# Minibinder design review: LptA

The target is the lipopolysaccharide transport periplasmic protein LptA from Acinetobacter larvae.

Target sequence: MMAMLCSHSYAAKVDPDFQQAIHIQAEYANVNLDQGGGKISGQFIATQGSMQIMAEQVDLRQQPDKSLDHLIATGHPVKFKKTNYQNGEHLNGSAQHIDYNAKTLVLTLTGQAHLSSDQGRDMRAHQIVYALTSGEIEAKTVQIIIPPSKQQHSIPLRP

Starting binder sequence: MKKRNVSIPLEQIKGVLFLGMAYRDEDGKVKKEYLSSDKSEELLEEFKKRHEEELDKLFEELKKELEEEKQ

Here is the predicted structure of the unmutated complex.
């Protein structure tokens, strides 16, 4: 690879949200950082700057070194909001599950995933992956691909 | 079980995960806790200064609610 391209310069300016604390509101929480995480439930709302996740239940998972690994949210639906500060886009999302990977800063929306914005974006898929630092967003239909591995089918993304 | 919305600040500072909570425990007592993934008194005090007012308000609201239930 070309040596240390401009990635450091972009990462330094990208997103003020990750300099903010996460503020969680919920009805119930059972958290034990000595035993690898916790469960938080009941009208769950997490806010980190412009980023907001609303769910019925969240699992908080830790790495073996006890640092934050994942936040896994479930609901009917789980809802998501964020400003993409690279382009000013205001995103709204929903799914049955949202997995926030706190190490890679990747959000994965799974199960009737929908992501829309004030700049005309409207994506519907089984899974949508949003790389928060780069702003890249990709739709995937993983569930449709698995069963007919022997056959070559093109399955429309629109159900 | 009736529960109030609980505000839980969570922050990672220099690789250490911090979390604050105010809640009612299984004995019905109101508690306020700060949790961390590693021991650092300096970083814990920094985290507390940012979030203590929020947690103190929640703690007092839970105490008031508990006293009303005893009447």
């Amino acid at each position: 690879m070309m040596a240390m391209l401009c990635s450091h310069s972009y990462a330094a300016k990208v997103d003020p949200d990750f300099q903010q604390a996460i503020h969680i509101q919920a009805e119930y929480a059972n958290v034990n950082l000595d035993q690898g995480g916790g469960k938080i439930s009941g009208q769950f709302i997490a806010t980190q700057g412009s980023m907001q996740i609303m769910a019925e239940q969240v699992d908080l998972r830790q790495q073996p070194d006890k640092s934050l690994d994942h936040l896994i949210a479930t609901g009917h639906p789980v809802k998501f909001k964020k400003t993409n500060y690279q382009n000013g886009e205001h995103l709204n999302g929903s799914a049955q599950h949202i997995d926030y990977n706190a190490k890679t800063l990747v959000l994965t929306l799974t199960g009737q995933a929908h992501l829309s914005s004030d700049q005309g974006r409207d994506m519907r898929a089984h899974q949508i992956v949003y790389a928060l630092t780069s702003g890249e967003i990709e739709a995937k239909t993983v569930q449709i691909i698995i069963p007919p591995s022997k056959q070559q089918h093109s399955i429309p993304l629109r159900p | 079980m009736k529960k109030r919305n609980v505000s839980i600040p969570l922050e990672q500072i220099k690789g250490v995960l911090f979390l604050g909570m105010a809640y009612r425990d299984e004995d019905g007592k109101v508690k306020k806790e700060y949790l961390s993934s590693d021991k650092s008194e300096e970083l814990l005090e920094e985290f507390k200064k940012r979030h203590e007012e929020e947690l103190d308000k929640l703690f007092e609201e839970l105490k008031k609610e508990l006293e009303e239930e005893k009447q």

Every structure and binding outcome here is a computed prediction, and none comes from a measurement.

## The binder's first strand and the loop before it

Step 1 makes the change p.Ser7Thr in the binder, and predicted binding is reduced. Ser7, in the first strand, only grazes the target's Ile24 and Gln25, and the variant cannot be placed reliably. Threonine keeps the hydroxyl and usually suits a strand, so the loss has no clear explanation. The starting design remains the parent sequence.

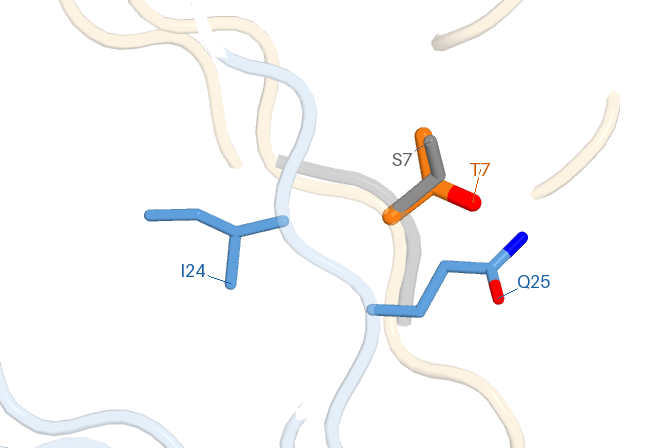
p.Ser7Thr overlaid on the earlier pose near target Ile24 and Gln25, with the old side chain gray, the new one orange and target residues blue. Dashes in these pictures mark polar contacts in a single prediction; the text counts only contacts that most of the models share.

Step 2 brings p.Arg4Lys + p.Ile8Thr + p.Glu11Arg, and the modelled interface deteriorates sharply. The binder's Ile8 pairs with target Ile24 through a backbone hydrogen bond and packs against it. Glu11 rests on target Ala21, while Arg4 makes little contact. No dependable pose emerges. A smaller, polar threonine plausibly weakens the hydrophobic contact at position 8, but the other changes may contribute.

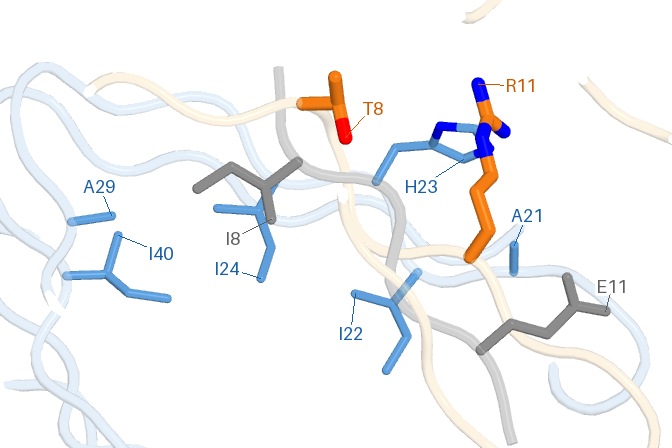
p.Ile8Thr and p.Glu11Arg overlaid on the earlier pose, with target Ala21, Ile22, His23 and Ile24.

With p.Asn5Ser + p.Val6Arg + p.Leu19Met in step 3, the binder is less likely to bind, by the model. Its Val6 forms a backbone hydrogen bond with target Ala26, whereas Asn5 and the second-strand Leu19 only brush the target. The variant's placement is uncertain. Trading a compact strand former for a long, charged arginine might disturb the pairing, though this step does not isolate it.

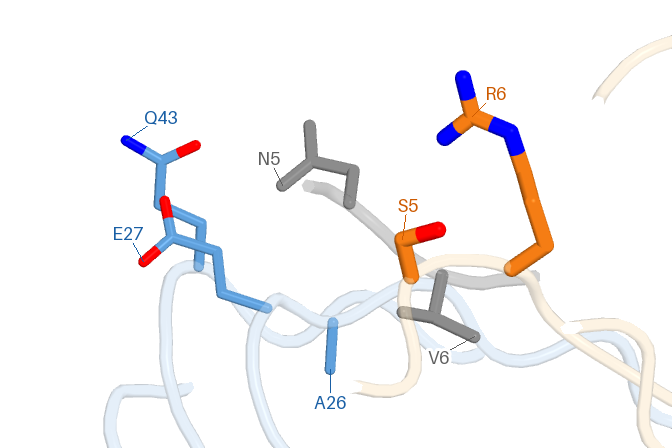
p.Val6Arg and p.Asn5Ser beside target Ala26, Glu27 and Gln43.

In step 4, p.Lys2Ile + p.Glu11Met is expected to hurt considerably. The binder's Lys2 has no lasting contact with the target, and Glu11 lies against target Ala21. Both changes replace a charge with a hydrophobic group, and the model finds no trustworthy pose. These modest contacts do not account for so large a loss.

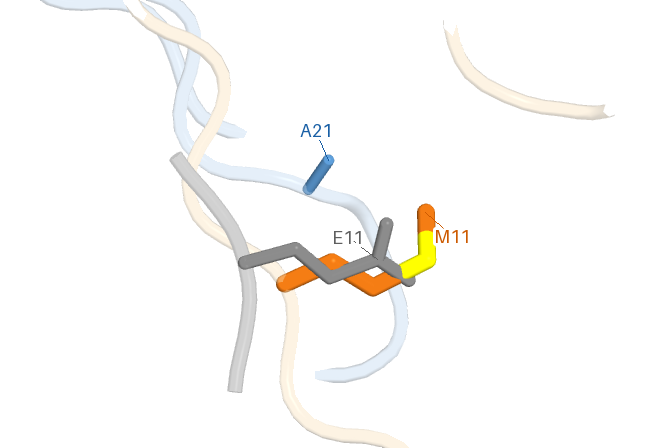
p.Glu11Met beside target Ala21.

Step 5 introduces p.Lys3Thr + p.Val6Ile + p.Glu11Asp, and predicted binding is reduced. In the parent sequence, Lys3 leans on target Glu27, Val6 pairs with target Ala26, and Glu11 meets target Ala21. The variant has no well-defined position. Shorter side chains at 3 and 11 may fail to reach their partners, or isoleucine may crowd position 6.

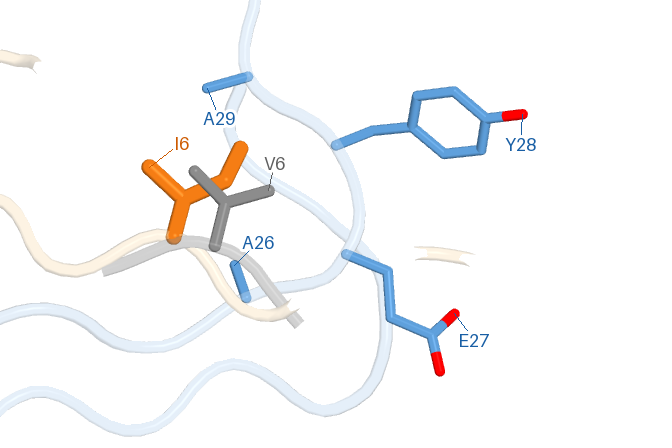
p.Val6Ile beside target Ala26, Glu27, Tyr28 and Ala29.

## The binder's first and third strands and its helix

Step 6 tests p.Leu10Ile + p.Leu35Ile + p.Glu54Lys, and the modelled interface deteriorates badly. The binder's Leu10 pairs with the backbone of target Ile22 and packs against target Ile22 and Leu60. Leu35, in the third strand, covers target Val31 and Leu33, and the helical Glu54 skims target His23. No reliable complex results. Isoleucine branches closer to the backbone than leucine and may fit these sites poorly, although the charge reversal could also matter.

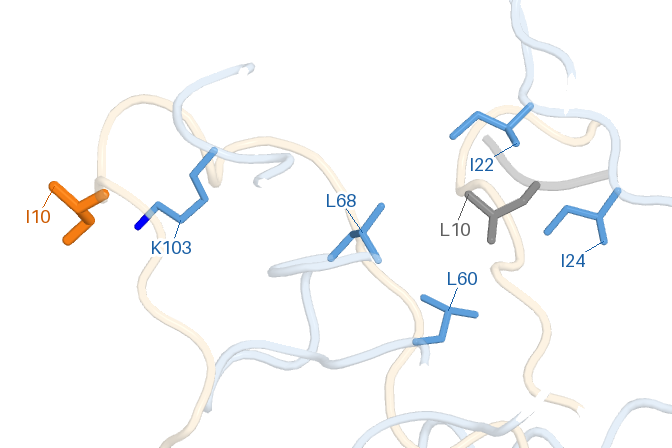
p.Leu10Ile overlaid on the earlier pose, among target Ile22, Ile24, Leu60 and Leu68.

Step 7 applies p.Lys3Tyr + p.Leu35Gln, and predicted binding is greatly improved. Tyr3 retains lysine's contact with target Glu27 and adds one with target Tyr28. Gln35 gives up leucine's packing on target Val31, keeps that on Leu33, and hydrogen-bonds to the backbone of both. Elsewhere, the binder's Val6, Leu17 and Leu19 gain packing on target Ala26, Leu33 and Val31, respectively.

A glutamine amide can both donate and accept hydrogen bonds, so it may satisfy exposed backbone groups in a way leucine cannot. Neither change is tested alone, so the credit is shared. This variant becomes the parent sequence.

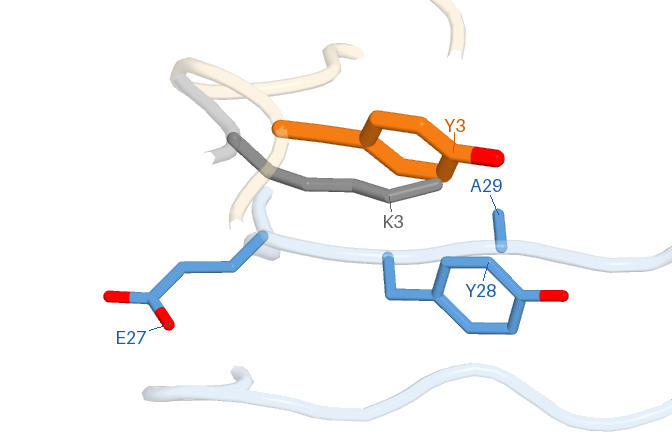
p.Lys3Tyr beside target Glu27, Tyr28 and Ala29.

After p.Lys2Ile + p.Pro9Ile + p.Leu55Phe in step 8, the modelled interface improves. The binder's Pro9 sits loosely by target Ile22 and His23, whereas Ile9 packs against His23. Val6 also gains contact with target Ala29. Binder positions 2 and 55 make no steady contact before or after.

Isoleucine supplies the backbone NH that proline lacks and favors an extended conformation, so it may regularize the first strand, though its effect is not isolated. All three changes carry forward, including p.Lys2Ile, which was part of the loss in step 4.

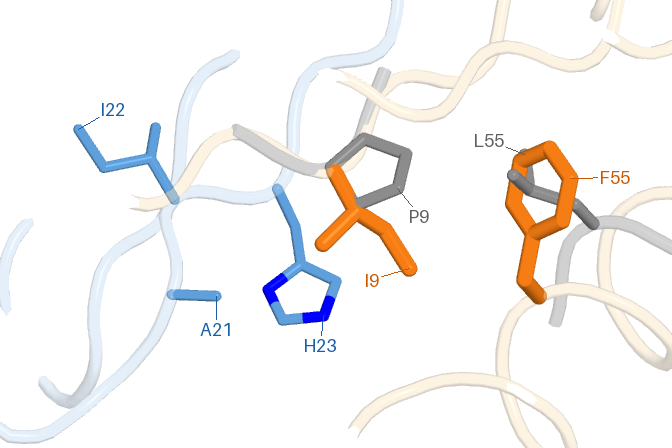
p.Pro9Ile and p.Leu55Phe, with target Ala21, Ile22 and His23.

## The binder's N-terminal loop

Step 9 makes p.Met1Phe + p.Tyr3Arg, and predicted binding is essentially unchanged. In the current parent sequence, Tyr3 has only a faint contact with target Glu27. Arg3 instead forms a backbone hydrogen bond with target Ala29, and Phe1 grazes target Asn30, where methionine had no steady partner. The new bond brings no net gain in this combination, and neither change is kept.

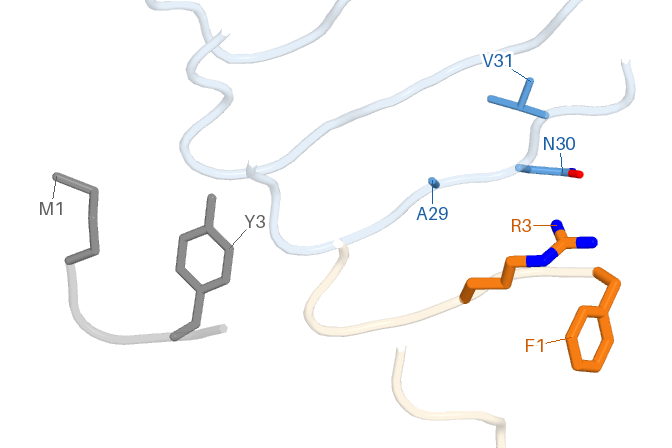
p.Tyr3Arg and p.Met1Phe near target Ala29, Asn30 and Val31, with the old binder overlaid on the new pose.

In step 10, p.Ile2Lys + p.Tyr3Lys + p.Glu11Pro is expected to hurt. The binder's Lys3 also bonds to the backbone of target Ala29, and position 2 stays free. Pro11, however, has only a loose hold on target Ala21. Binder Leu10 shifts its packing from target Ile22 to Ile24, and Leu17 loses target Leu33 while gaining a backbone bond with target Lys66. A proline in the strand may cause this rearrangement, but it is not tested separately.

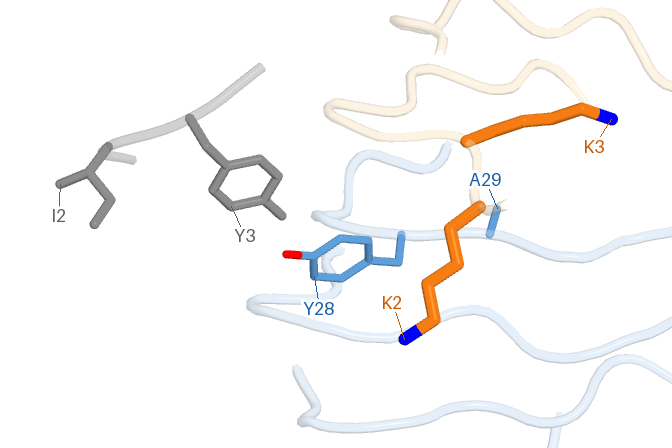
p.Tyr3Lys and p.Ile2Lys near target Tyr28 and Ala29, with the old binder overlaid on the new pose.

## The binder's first and second strands

Step 11 combines p.Gln12Asn + p.Phe18Leu + p.Leu19Pro, leaving the binder much less likely to bind, by the model. Its Gln12 packs against target Ser67 and hydrogen-bonds to the backbone of target Leu68. Leu19 covers target Val31 and Leu33, while Phe18 just reaches Leu33. The variant cannot be positioned with confidence. Asparagine may be too short for the hydrogen bond, and proline could both disrupt the second strand and remove its hydrophobic cover.

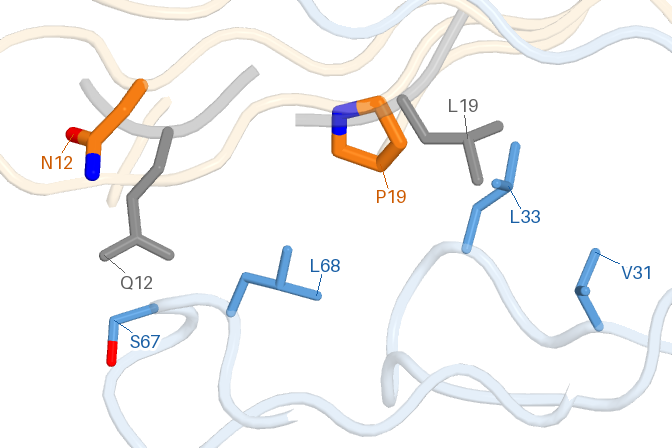
p.Leu19Pro and p.Gln12Asn, with target Val31, Leu33, Ser67 and Leu68.

With p.Arg4Trp + p.Leu10Lys + p.Met21Asn in step 12, predicted binding falls steeply. The binder's Arg4 has no stable contact, and Met21 only skims target Ala29, but Leu10 sits against target Ile22 and Leu60. No convincing pose remains. Placing a charge among these hydrophobic side chains is the likeliest cause. Step 6 also fits a preference for leucine here, although both steps include other changes.

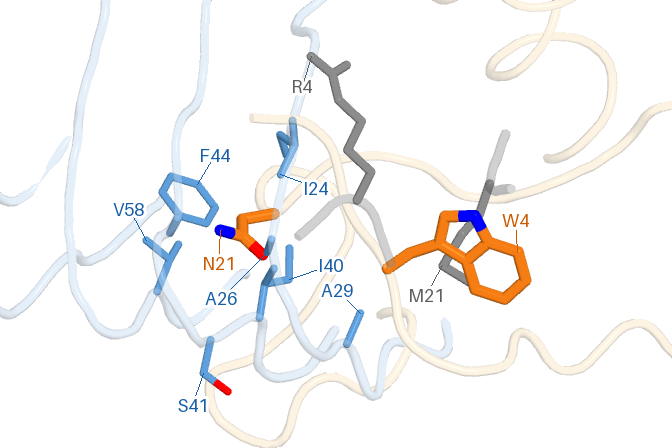
p.Arg4Trp and p.Met21Asn overlaid on the earlier pose, with target residues including Ile24, Ala26, Ala29 and Ile40.

Step 13 tries p.Ser7Glu, and predicted binding stays about level. Where the binder's serine only brushes target Ile24 and Gln25, the longer glutamate packs against Gln25 and hydrogen-bonds to it. Such a polar bond may do little more than replace bonds to water. The parent sequence keeps Ser7.

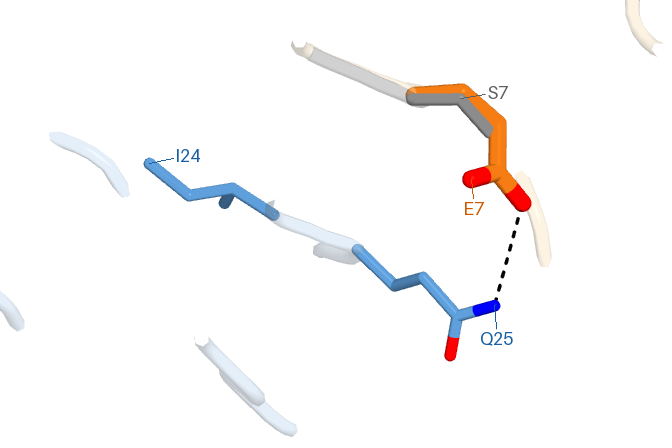
p.Ser7Glu beside target Ile24 and Gln25.

Step 14 brings p.Glu11Ala + p.Phe18Tyr + p.Met21Gln, and the modelled interface deteriorates. The binder's Ala11 still packs on target Ala21, and Tyr18 grazes target Leu33 as phenylalanine does. Gln21 loses methionine's light contact with target Ala29. As in step 10, binder Leu10 moves from target Ile22 to Ile24, and Leu17 gains a backbone bond with target Lys66. Both steps remove Glu11, which suggests that it helps seat the strand, and shows that this shift does not require proline.

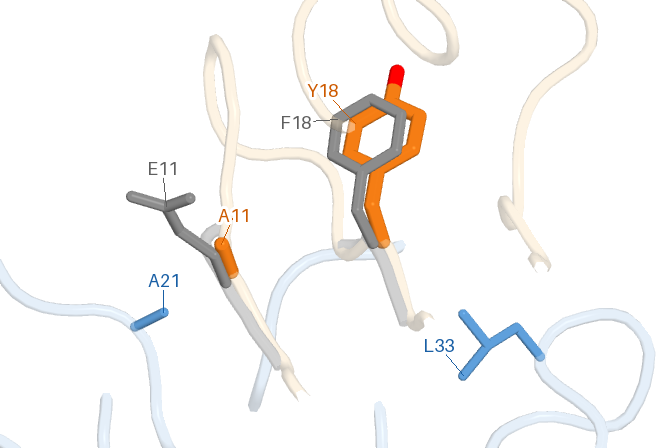
p.Glu11Ala and p.Phe18Tyr, with target Ala21 and Leu33.

## The contacts at target Ala29 and Ala21

In step 15, p.Tyr3Arg is made alone, and predicted binding is improved. The weak touch of the binder's Tyr3 on target Glu27 gives way to a backbone hydrogen bond between Arg3 and target Ala29, which appears to extend the pairing toward the binder's N terminus. Lysine makes the same bond in step 10, so it is not unique to arginine. Comparison with step 9 suggests that Phe1 offsets the benefit there. The Arg3 variant becomes the parent sequence.

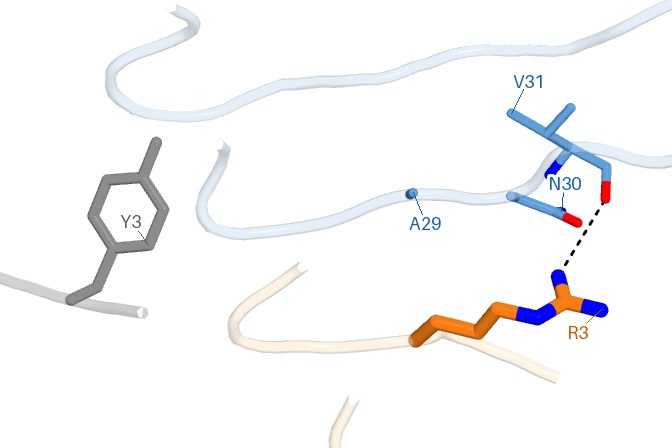
p.Tyr3Arg near target Ala29, Asn30 and Val31, with the old binder overlaid on the new pose.

Step 16 applies p.Glu11Met + p.Glu61Lys, and the binder is less likely to bind, by the model. Its Met11 packs on target Ala21 as glutamate does, and position 61, in the helix, stays clear of the target. The contacts therefore do not explain the loss. Both changes remove negative charge, which might matter, and the parent sequence stands.

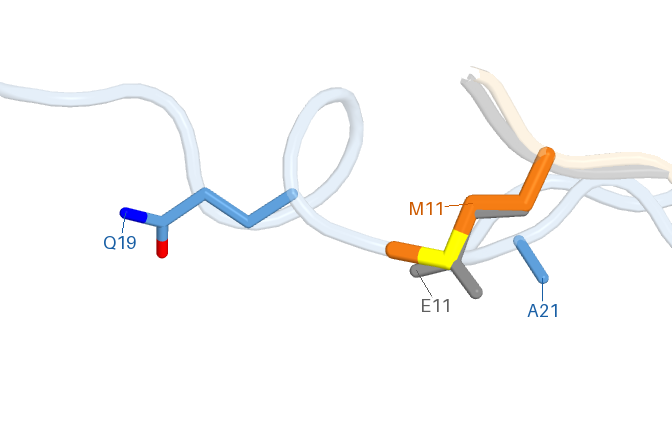
p.Glu11Met beside target Gln19 and Ala21.

## The patch at target Val31 and Leu33

Step 17 introduces p.Leu19Met + p.His51Tyr, and predicted binding is strongly reduced. The binder's Leu19 packs against target Val31 and Leu33, while the helical His51 only brushes target Ala21. The model gives the variant no secure placement. Leucine has the more substantial contact to lose, but a bulkier ring on the helix could also interfere.

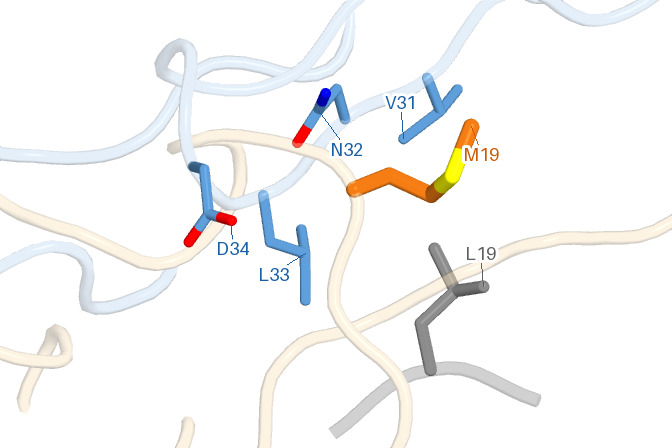
p.Leu19Met overlaid on the earlier pose, with target Val31, Asn32, Leu33 and Asp34.

Step 18 makes p.Leu19Met alone, and the modelled interface deteriorates severely. In place of the binder's Leu19 packed on target Val31 and Leu33, there is no reliable pose. This change is thus sufficient for a loss like that in step 17, and it may contribute in step 3. Methionine is hydrophobic but unbranched and more flexible, so the patch seems to need leucine's shape as well as its nonpolar character.

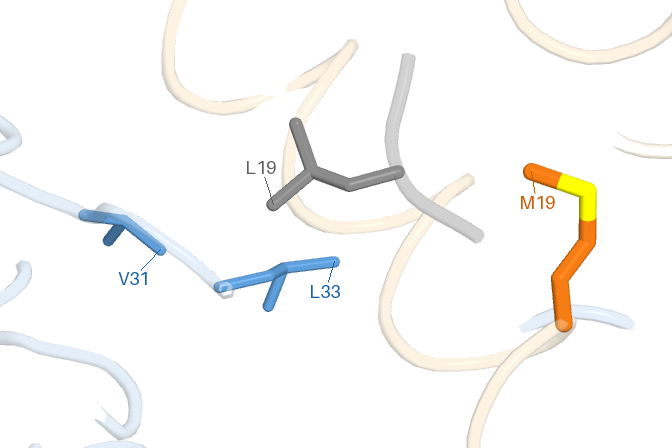
p.Leu19Met overlaid on the earlier pose, against target Val31 and Leu33.

## The resulting design

The best design is the one from step 15. It carries p.Lys2Ile + p.Lys3Arg + p.Pro9Ile + p.Leu35Gln + p.Leu55Phe relative to the start. Its predicted binding is greatly improved, and the model is confident in its interface.

Final binder sequence: MIRRNVSIILEQIKGVLFLGMAYRDEDGKVKKEYQSSDKSEELLEEFKKRHEEEFDKLFEELKKELEEEKQ

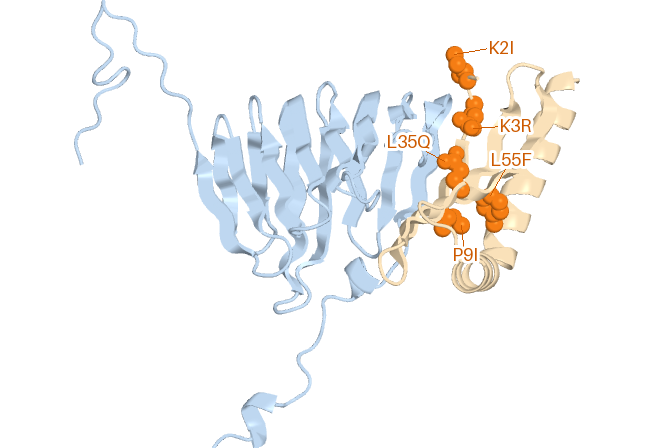
The whole final complex, with the target pale blue, the binder pale orange and side chains that differ from the start as orange spheres.

## What LptA wants from a binder

The predictions favor an extended binder segment paired with the target's backbone. Binder Arg3, Asn5, Val6, Ile8 and Leu10 bond to target Ala29, Glu27, Ala26, Ile24 and Ile22, respectively. Arginine is preferred to tyrosine at position 3, and a strand-forming residue at 9, against target His23, belongs to an improved combination.

They also favor closely fitted aliphatic side chains on the binder: Val6 against target Tyr28 and Ala29, Ile8 against Ile24, Leu10 against Ile22 and Leu60, Leu17 against Leu33, Gln62 and Leu68, and Leu19 against Val31 and Leu33. The evidence is most direct for Leu19.

Polar side chains complete the modelled interface. Binder Gln35 bonds to the backbone of target Val31 and Leu33, Gln12 to that of Leu68, and Ser7 and Glu54 to target Gln25 and His23. Glu11, by target Ala21, is worth keeping, since every variant replacing it is predicted to bind less well, though always alongside other changes.

The predictions argue most clearly against methionine at binder position 19 and, in the starting design, threonine at 7. From combined changes, they also discourage proline at 11 or 19 and polar or charged residues at 6, 8 and 10.